# Working through a minibinder interface with a helix-turn-helix regulator

The starting design is an 81-residue minibinder that lays a β-sheet and its loops against a helix-turn-helix transcriptional regulator from Pseudomonas. Every structure here is computed, and every verdict on binding is a prediction from the modelled interface, not a measurement.

Target sequence: MHQPQSASSGQSTYLQPDAQTKENPLNAIKLTPKEREVLAWGAQGKTSWEIALILKCTESGVNFHFSNIRLKFGVSSRSAALIKATALGLVTPF

Starting design: SPELFLEIVEKIGSDNPAQVFEPDEDGYPFFEKKGFRIGVEVREDGIVTEAFVINVKTDEDLELKNVPMEEAIKEILKLLQ

A model of the two together, with the target as the first chain:
Amino acid sequence: MHQPQSASSGQSTYLQPDAQTKENPLNAIKLTPKEREVLAWGAQGKTSWEIALILKCTESGVNFHFSNIRLKFGVSSRSAALIKATALGLVTPF
Amino acid sequence: SPELFLEIVEKIGSDNPAQVFEPDEDGYPFFEKKGFRIGVEVREDGIVTEAFVINVKTDEDLELKNVPMEEAIKEILKLLQ
Repeated sequence: MHQPQSASSGQSTYLQPDAQTKENPLNAIKLTPKEREVLAWGAQGKTSWEIALILKCTESGVNFHFSNIRLKFGVSSRSAALIKATALGLVTPF
Repeated sequence: SPELFLEIVEKIGSDNPAQVFEPDEDGYPFFEKKGFRIGVEVREDGIVTEAFVINVKTDEDLELKNVPMEEAIKEILKLLQ
């Protein structure tokens, strides 16, 4: 019974204001402006190719930014970085 | 151009030369200096088509596009100062 994400809304609850402060030191990870853009588009399901078109850089450049994001989050995959970023409130799931 | 990439590395200096040639998953050839990761794509004619210089701990970065390698070196060194 793998639970990829606690279907968050498994109980069909609407999003509620999270009273817990997301501004806590949990956001000590500092992303460059470009890393934030790349991560945000990745959280929307865009591929590196699509992100490259949006940001007007090369796909290799987008992948380079993802590699730095993985380093900063201490994870080994883009998927893990996106999951962690969502949990930290750095990106909004669609 | 691997030769010109290595020339850029030599002129800027690398804190960890062993990482200069490790291919990232899909990224640029890169090297590290003073806490920055420096990824550079340079053509045989000496044009840096794209470079990103990214701090591994802070939000500092630099992007260069379609500049001669000597200009790229100068701008990168300026950031590292």

The target's Phe64 sits at the centre, surrounded by the binder's Tyr28, Phe30, Arg37, Phe52 and Ile54. Polar contacts ring this patch. Binder Arg37 hydrogen-bonds to target Ser67 and Asn68, and binder Glu50 to target Thr58, while binder Glu25 and Glu63 form salt bridges with target Arg70 and Lys34, respectively. All changes below are to the binder.

## 1. G27S/Y28K/F52G/E63D

G27S/Y28K/F52G/E63D scores below the starting design. The model cannot place it reliably, so its new contacts are unknown. Removing two aromatic rings from around target Phe64 is a plausible cause, though the four changes cannot be separated.

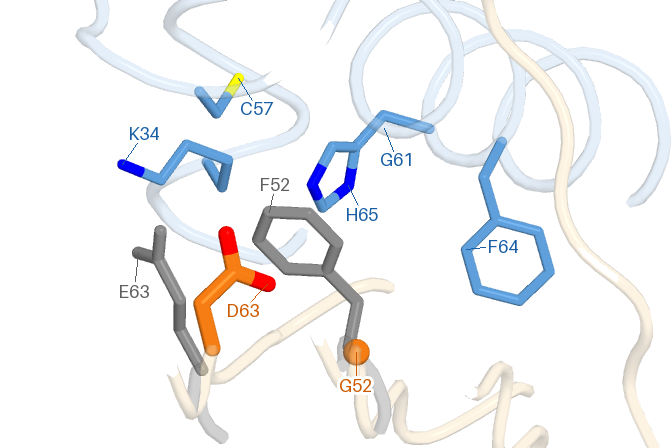
F52G and E63D laid onto the earlier pose near target Lys34, Phe64 and His65, with old side chains gray, new ones orange and target residues blue. These views use one predicted model apiece and draw its polar contacts as dashes; the discussion ignores those that don't recur across predictions.

## 2. E50N/E63Y

With E50N/E63Y, the design ranks far lower than the start, and its position is uncertain. Shorter asparagine may not reach target Thr58 as glutamate does, and neutral tyrosine cannot keep the salt bridge to target Lys34.

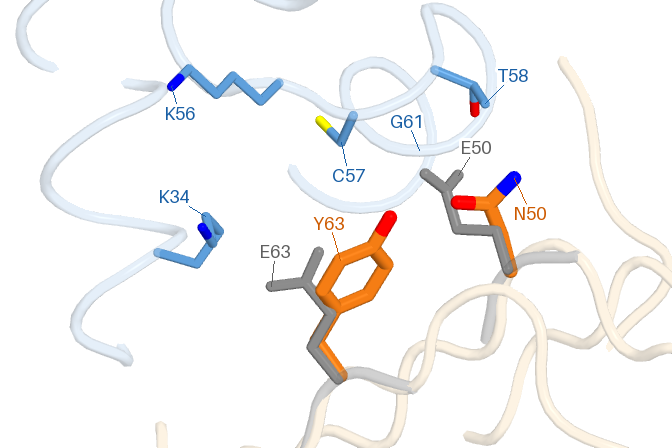
E50N and E63Y laid onto the earlier pose beside target Lys34 and Thr58.

## 3. E25Q/R37K/I38V/N55L

E25Q/R37K/I38V/N55L comes out far behind the start in the prediction, with no dependable placement. Glutamine lacks the charge that pairs with target Arg70. Lysine keeps a positive charge but lacks arginine's branched guanidinium group, which may be needed to engage target Ser67 and Asn68 together.

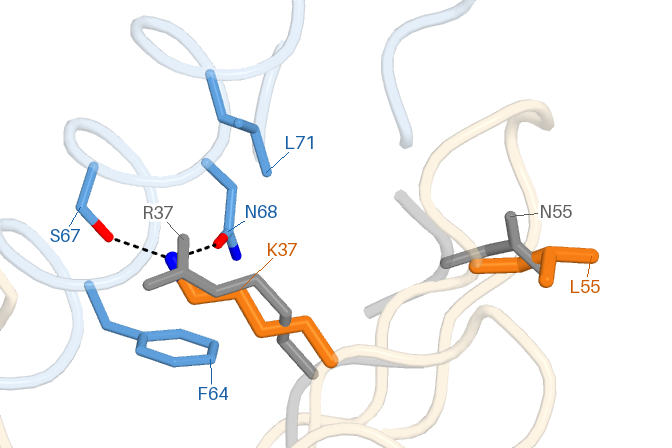
R37K and N55L with target Phe64, Ser67, Asn68 and Leu71.

## 4. D26T/E50M/F52R/I54E

By the model, D26T/E50M/F52R/I54E is far less likely to bind than the start. No clear arrangement emerges. Two hydrophobic neighbours of target Phe64 become charged and are probably costly to bury, while methionine cannot reproduce glutamate's hydrogen bonds to target Thr58.

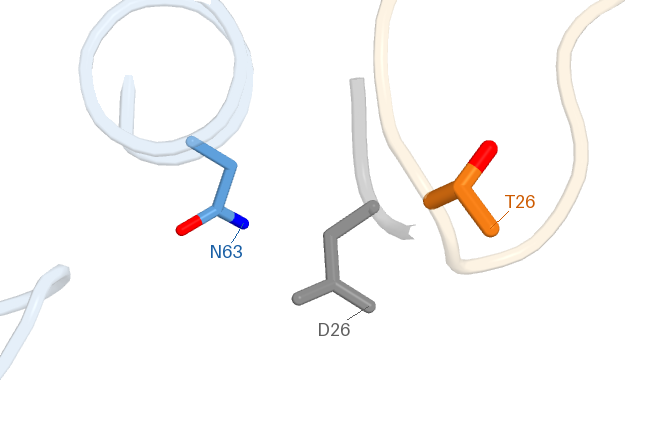
D26T laid onto the earlier pose next to target Asn63.

## 5. F52L/D61I

The pair F52L/D61I scores far below the start and cannot be docked with confidence. Leucine may cover target Phe64 and His65 less fully than a ring does, or isoleucine may suit the polar surroundings of target Thr32 poorly.

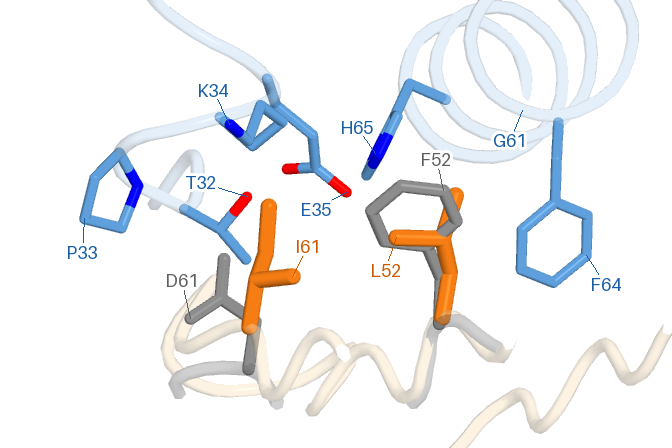
F52L and D61I laid onto the earlier pose near target Thr32, Phe64 and His65.

## 6. D26T/Y28S

D26T/Y28S ranks lower than the start, and its contacts are unresolved. In the original loop, binder Asp26 meets target Asn63, and binder Tyr28 covers target Ser60, Gly61 and Phe64. Serine is probably too small to span that surface.

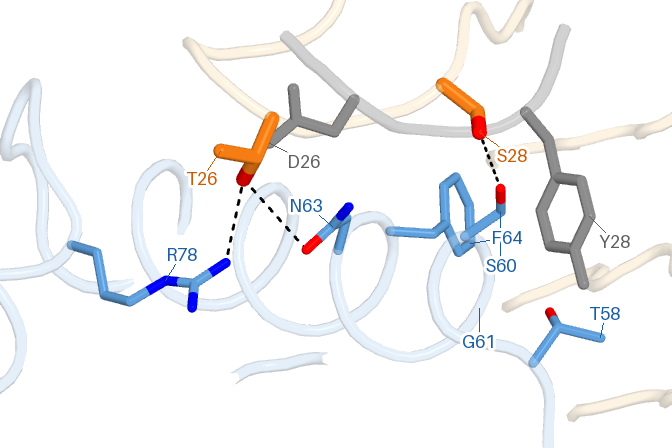
D26T and Y28S with target Ser60, Gly61, Asn63 and Phe64.

## 7. D26Y/D61R

The prediction puts D26Y/D61R far behind the start and gives no trustworthy pose. Bulky residues replace the small aspartates beside target Asn63 and Thr32, so crowding at either edge could be responsible.

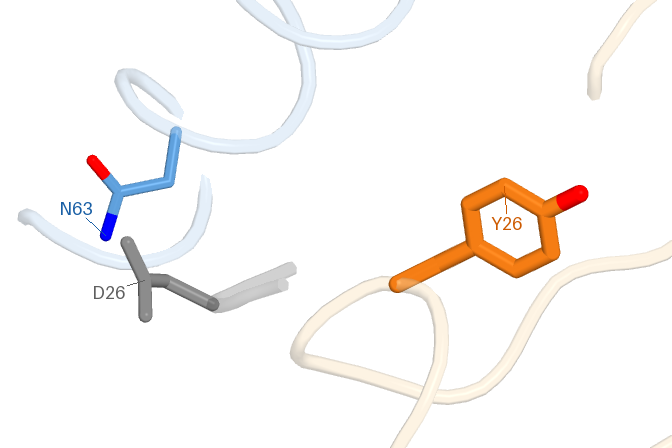
D26Y laid onto the earlier pose beside target Asn63.

## 8. G39F/F52Y

G39F/F52Y scores far above the start and becomes the best design so far. Binder Gly39, with no side chain, only grazes target Phe64, whereas phenylalanine rests against target Ser60, Gly61 and Phe64. Because a glycine leaves the target helix exposed here, the new ring plausibly fills a gap.

Binder Tyr52 retains the aromatic contact with target Phe64 and His65. Nearby, binder Arg37 and Val56 gain contact with target Leu71 and Lys72, respectively, although a backbone hydrogen bond to that lysine is lost. Neither change is tested alone, and both are carried forward.

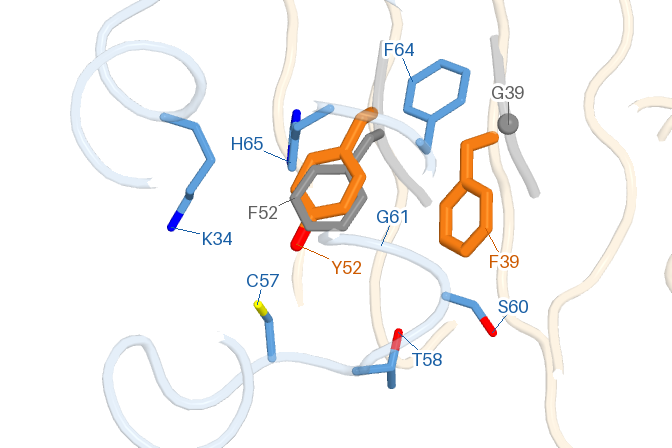
G39F and F52Y with target Ser60, Gly61, Phe64 and His65.

## 9. I38V/D61N

Adding I38V/D61N leaves the ranking about level with variant 8, and neither change is kept. Valine, like isoleucine, only skims target Phe64. Asparagine, polar and close to aspartate in size, preserves the contact with target Thr32, suggesting that the charge there is dispensable.

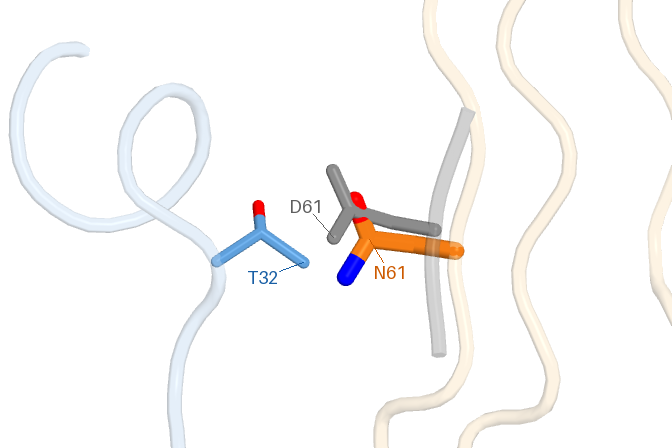
D61N beside target Thr32.

## 10. D26L/G27T

D26L/G27T scores about the same as variant 8 and is set aside. Binder position 26 has no lasting contact before or after. The backbone hydrogen bond from binder Gly27 to target Ser60 disappears, but so does a close approach between negative charges elsewhere, which may compensate.

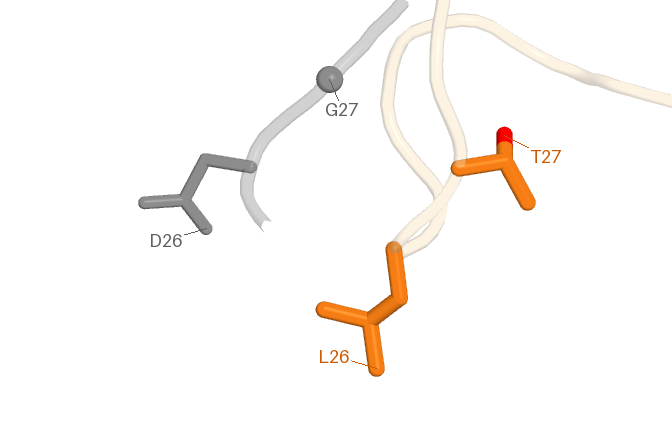
D26L and G27T, with the old binder laid onto the new pose and no target residue near enough to draw.

## 11. E25Q/E41K

In the prediction, E25Q/E41K comes out roughly even with variant 8, which remains the best design so far. Binder Glu25 has no stable partner in that design, so it probably has little to lose. Binder Lys41 makes fuller contact with target Thr58, without a net benefit.

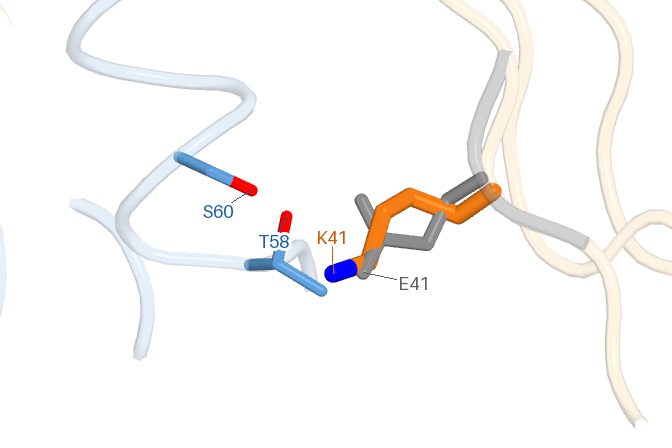
E41K near target Thr58 and Ser60.

## 12. D59G/L77E

D59G/L77E ranks higher than variant 8, and both changes are carried forward. Binder Asp59 touches target Lys30 and pairs with target Lys72, but also lies near the negative target Glu35. Glycine gives up the salt bridge and removes that repulsion, possibly a favorable trade. However, variants 10 and 11 also lose the repulsion without advancing, so a new salt bridge from binder Glu25 to target Arg78 may contribute. Binder position 77 makes no persistent contact in either form.

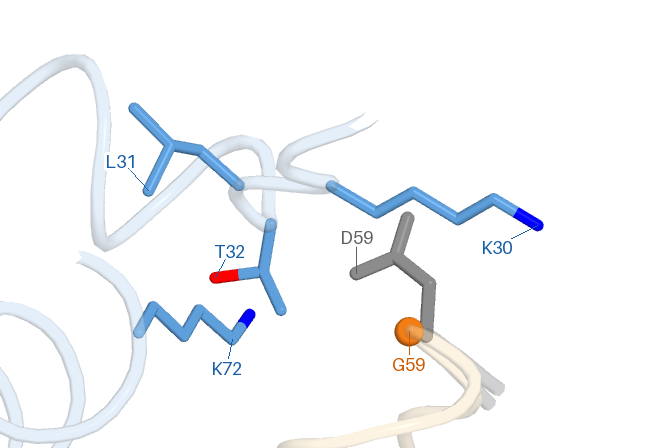
D59G with target Lys30, Thr32 and Lys72.

## 13. I54Y/E63Q

I54Y/E63Q scores far below variant 12. Tyrosine presses more fully against target Phe64, Asn68 and Lys72 than isoleucine does, but binder Arg37 and Val56 both lose target Leu71, and the valine also loses target Lys72. The larger ring may prop these neighbours away. Glutamine, meanwhile, forfeits the salt bridge to target Lys34.

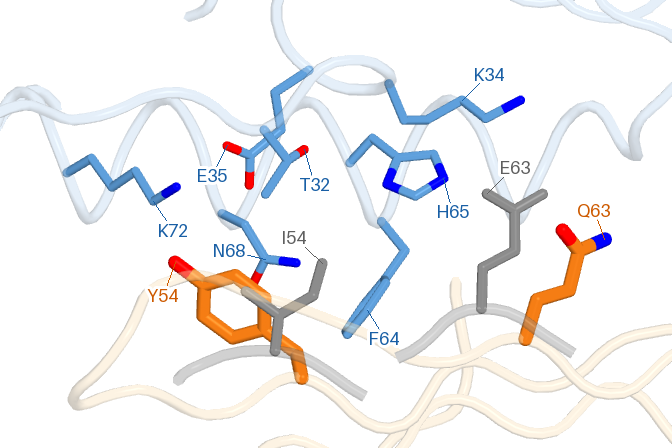
I54Y and E63Q with target Lys34, Phe64, Asn68 and Lys72.

## 14. E25W/Y28Q

The model rates E25W/Y28Q less likely to bind than variant 12. Tryptophan loses the salt bridges to target Arg70 and Arg78 and finds no replacement. Glutamine still reaches target Ser60 and Asn63, but lacks tyrosine's contact with target Phe64 and its hydrogen bond to target Ser67. Either loss could matter.

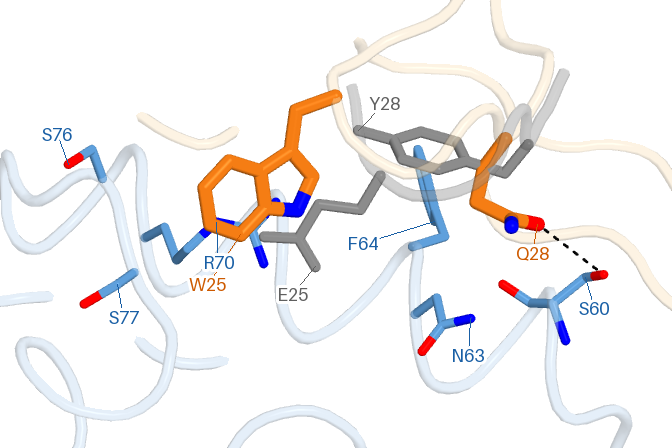
E25W and Y28Q near target Ser60, Asn63, Phe64 and Arg70, with the old binder laid onto the new pose.

## 15. E22P/F30S/T49I/I54T

E22P/F30S/T49I/I54T comes out ahead of variant 12 in the prediction, and all four changes enter the best design so far. Binder Pro22 makes no lasting contact, Ser30 largely withdraws from target Phe64, and binder Ile49 and Thr54 touch the target only lightly. Binder Glu41 gains a hydrogen bond to target Ser60, but the bridge to target Arg78 is lost and binder Lys65 approaches the like-charged target Lys34. These contacts do not clearly explain the gain.

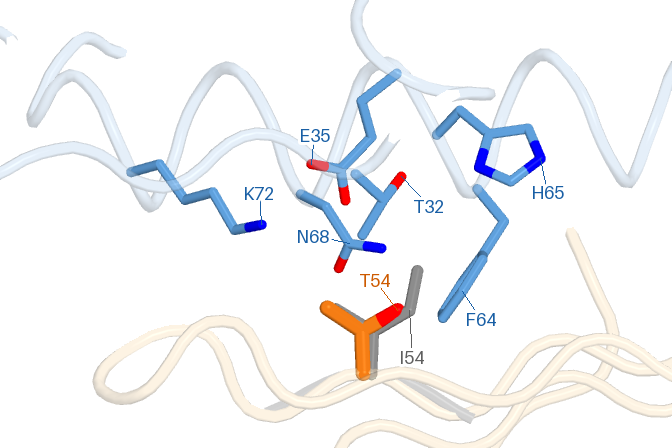
I54T among target Thr32, Glu35, Phe64, Asn68 and Lys72.

## 16. I49S/T58W/G59D/D61F

I49S/T58W/G59D/D61F ranks far lower than variant 15, and the model settles on no reliable pose. Large rings replace small residues near target Lys30 and Thr32 and may crowd that edge. The restored aspartate could also renew the repulsion with target Glu35.

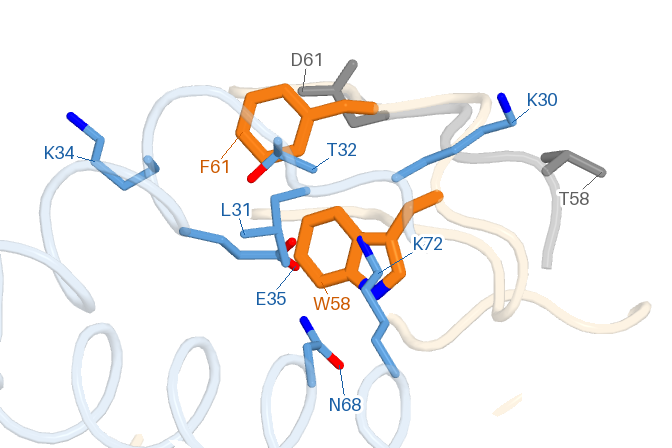
T58W and D61F laid onto the earlier pose near target Lys30, Thr32 and Glu35.

## 17. L6Y/Y28M/F39R/V40I

With L6Y/Y28M/F39R/V40I, the design scores far below variant 15. Binder positions 6 and 40 stay out of regular contact, and Met28 only brushes target Ser60. Binder Arg39 still meets target Phe64 and hydrogen-bonds to target Ser60, but loses target Gly61, while binder Glu41 loses its own bond to that serine. The new hydrogen bonds apparently cannot make up for two missing rings.

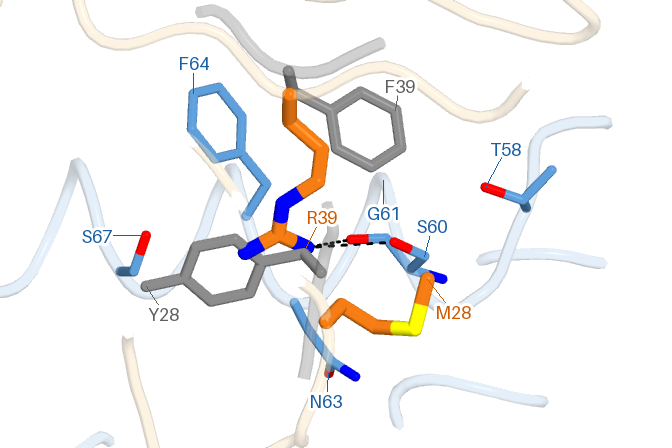
Y28M and F39R with target Ser60, Gly61, Phe64 and Ser67.

## What this target wants from a binder

Variant 15 is the best design overall and ranks far higher than the start. It carries E22P/F30S/G39F/T49I/F52Y/I54T/D59G/L77E.

Final design: SPELFLEIVEKIGSDNPAQVFPPDEDGYPSFEKKGFRIFVEVREDGIVIEAYVTNVKTGEDLELKNVPMEEAIKEIEKLLQ

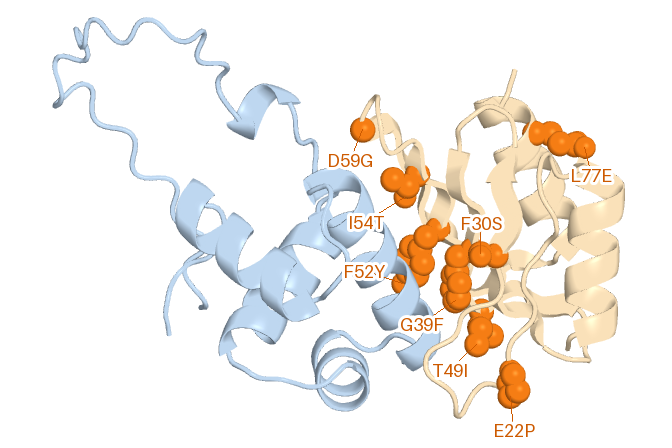
The final complex, with the target pale blue, the binder pale orange and side chains that differ from the start as orange spheres.

The predictions favor aromatic side chains at binder positions 28, 39 and 52, covering target Phe64 and the helix surface around it. Binder Arg37 adds hydrogen bonds to target Ser67 and Asn68, and binder Val56 offers a small hydrophobic surface to target Leu71 and Lys72. At the rim, the favored design has glutamates at positions 41, 50 and 63, facing target Ser60, Thr58 and Lys34, respectively, although lysine is tolerated at 41. Compact residues suit binder positions 54 (isoleucine or threonine) and 61 (aspartate or asparagine).

Because the changes come in groups, each preference is an inference. Taken together, the predictions argue against replacing those three rings with smaller or charged residues, adding bulk at binder positions 54 or 61, and giving up the polar contacts of binder Arg37, Glu50 and Glu63.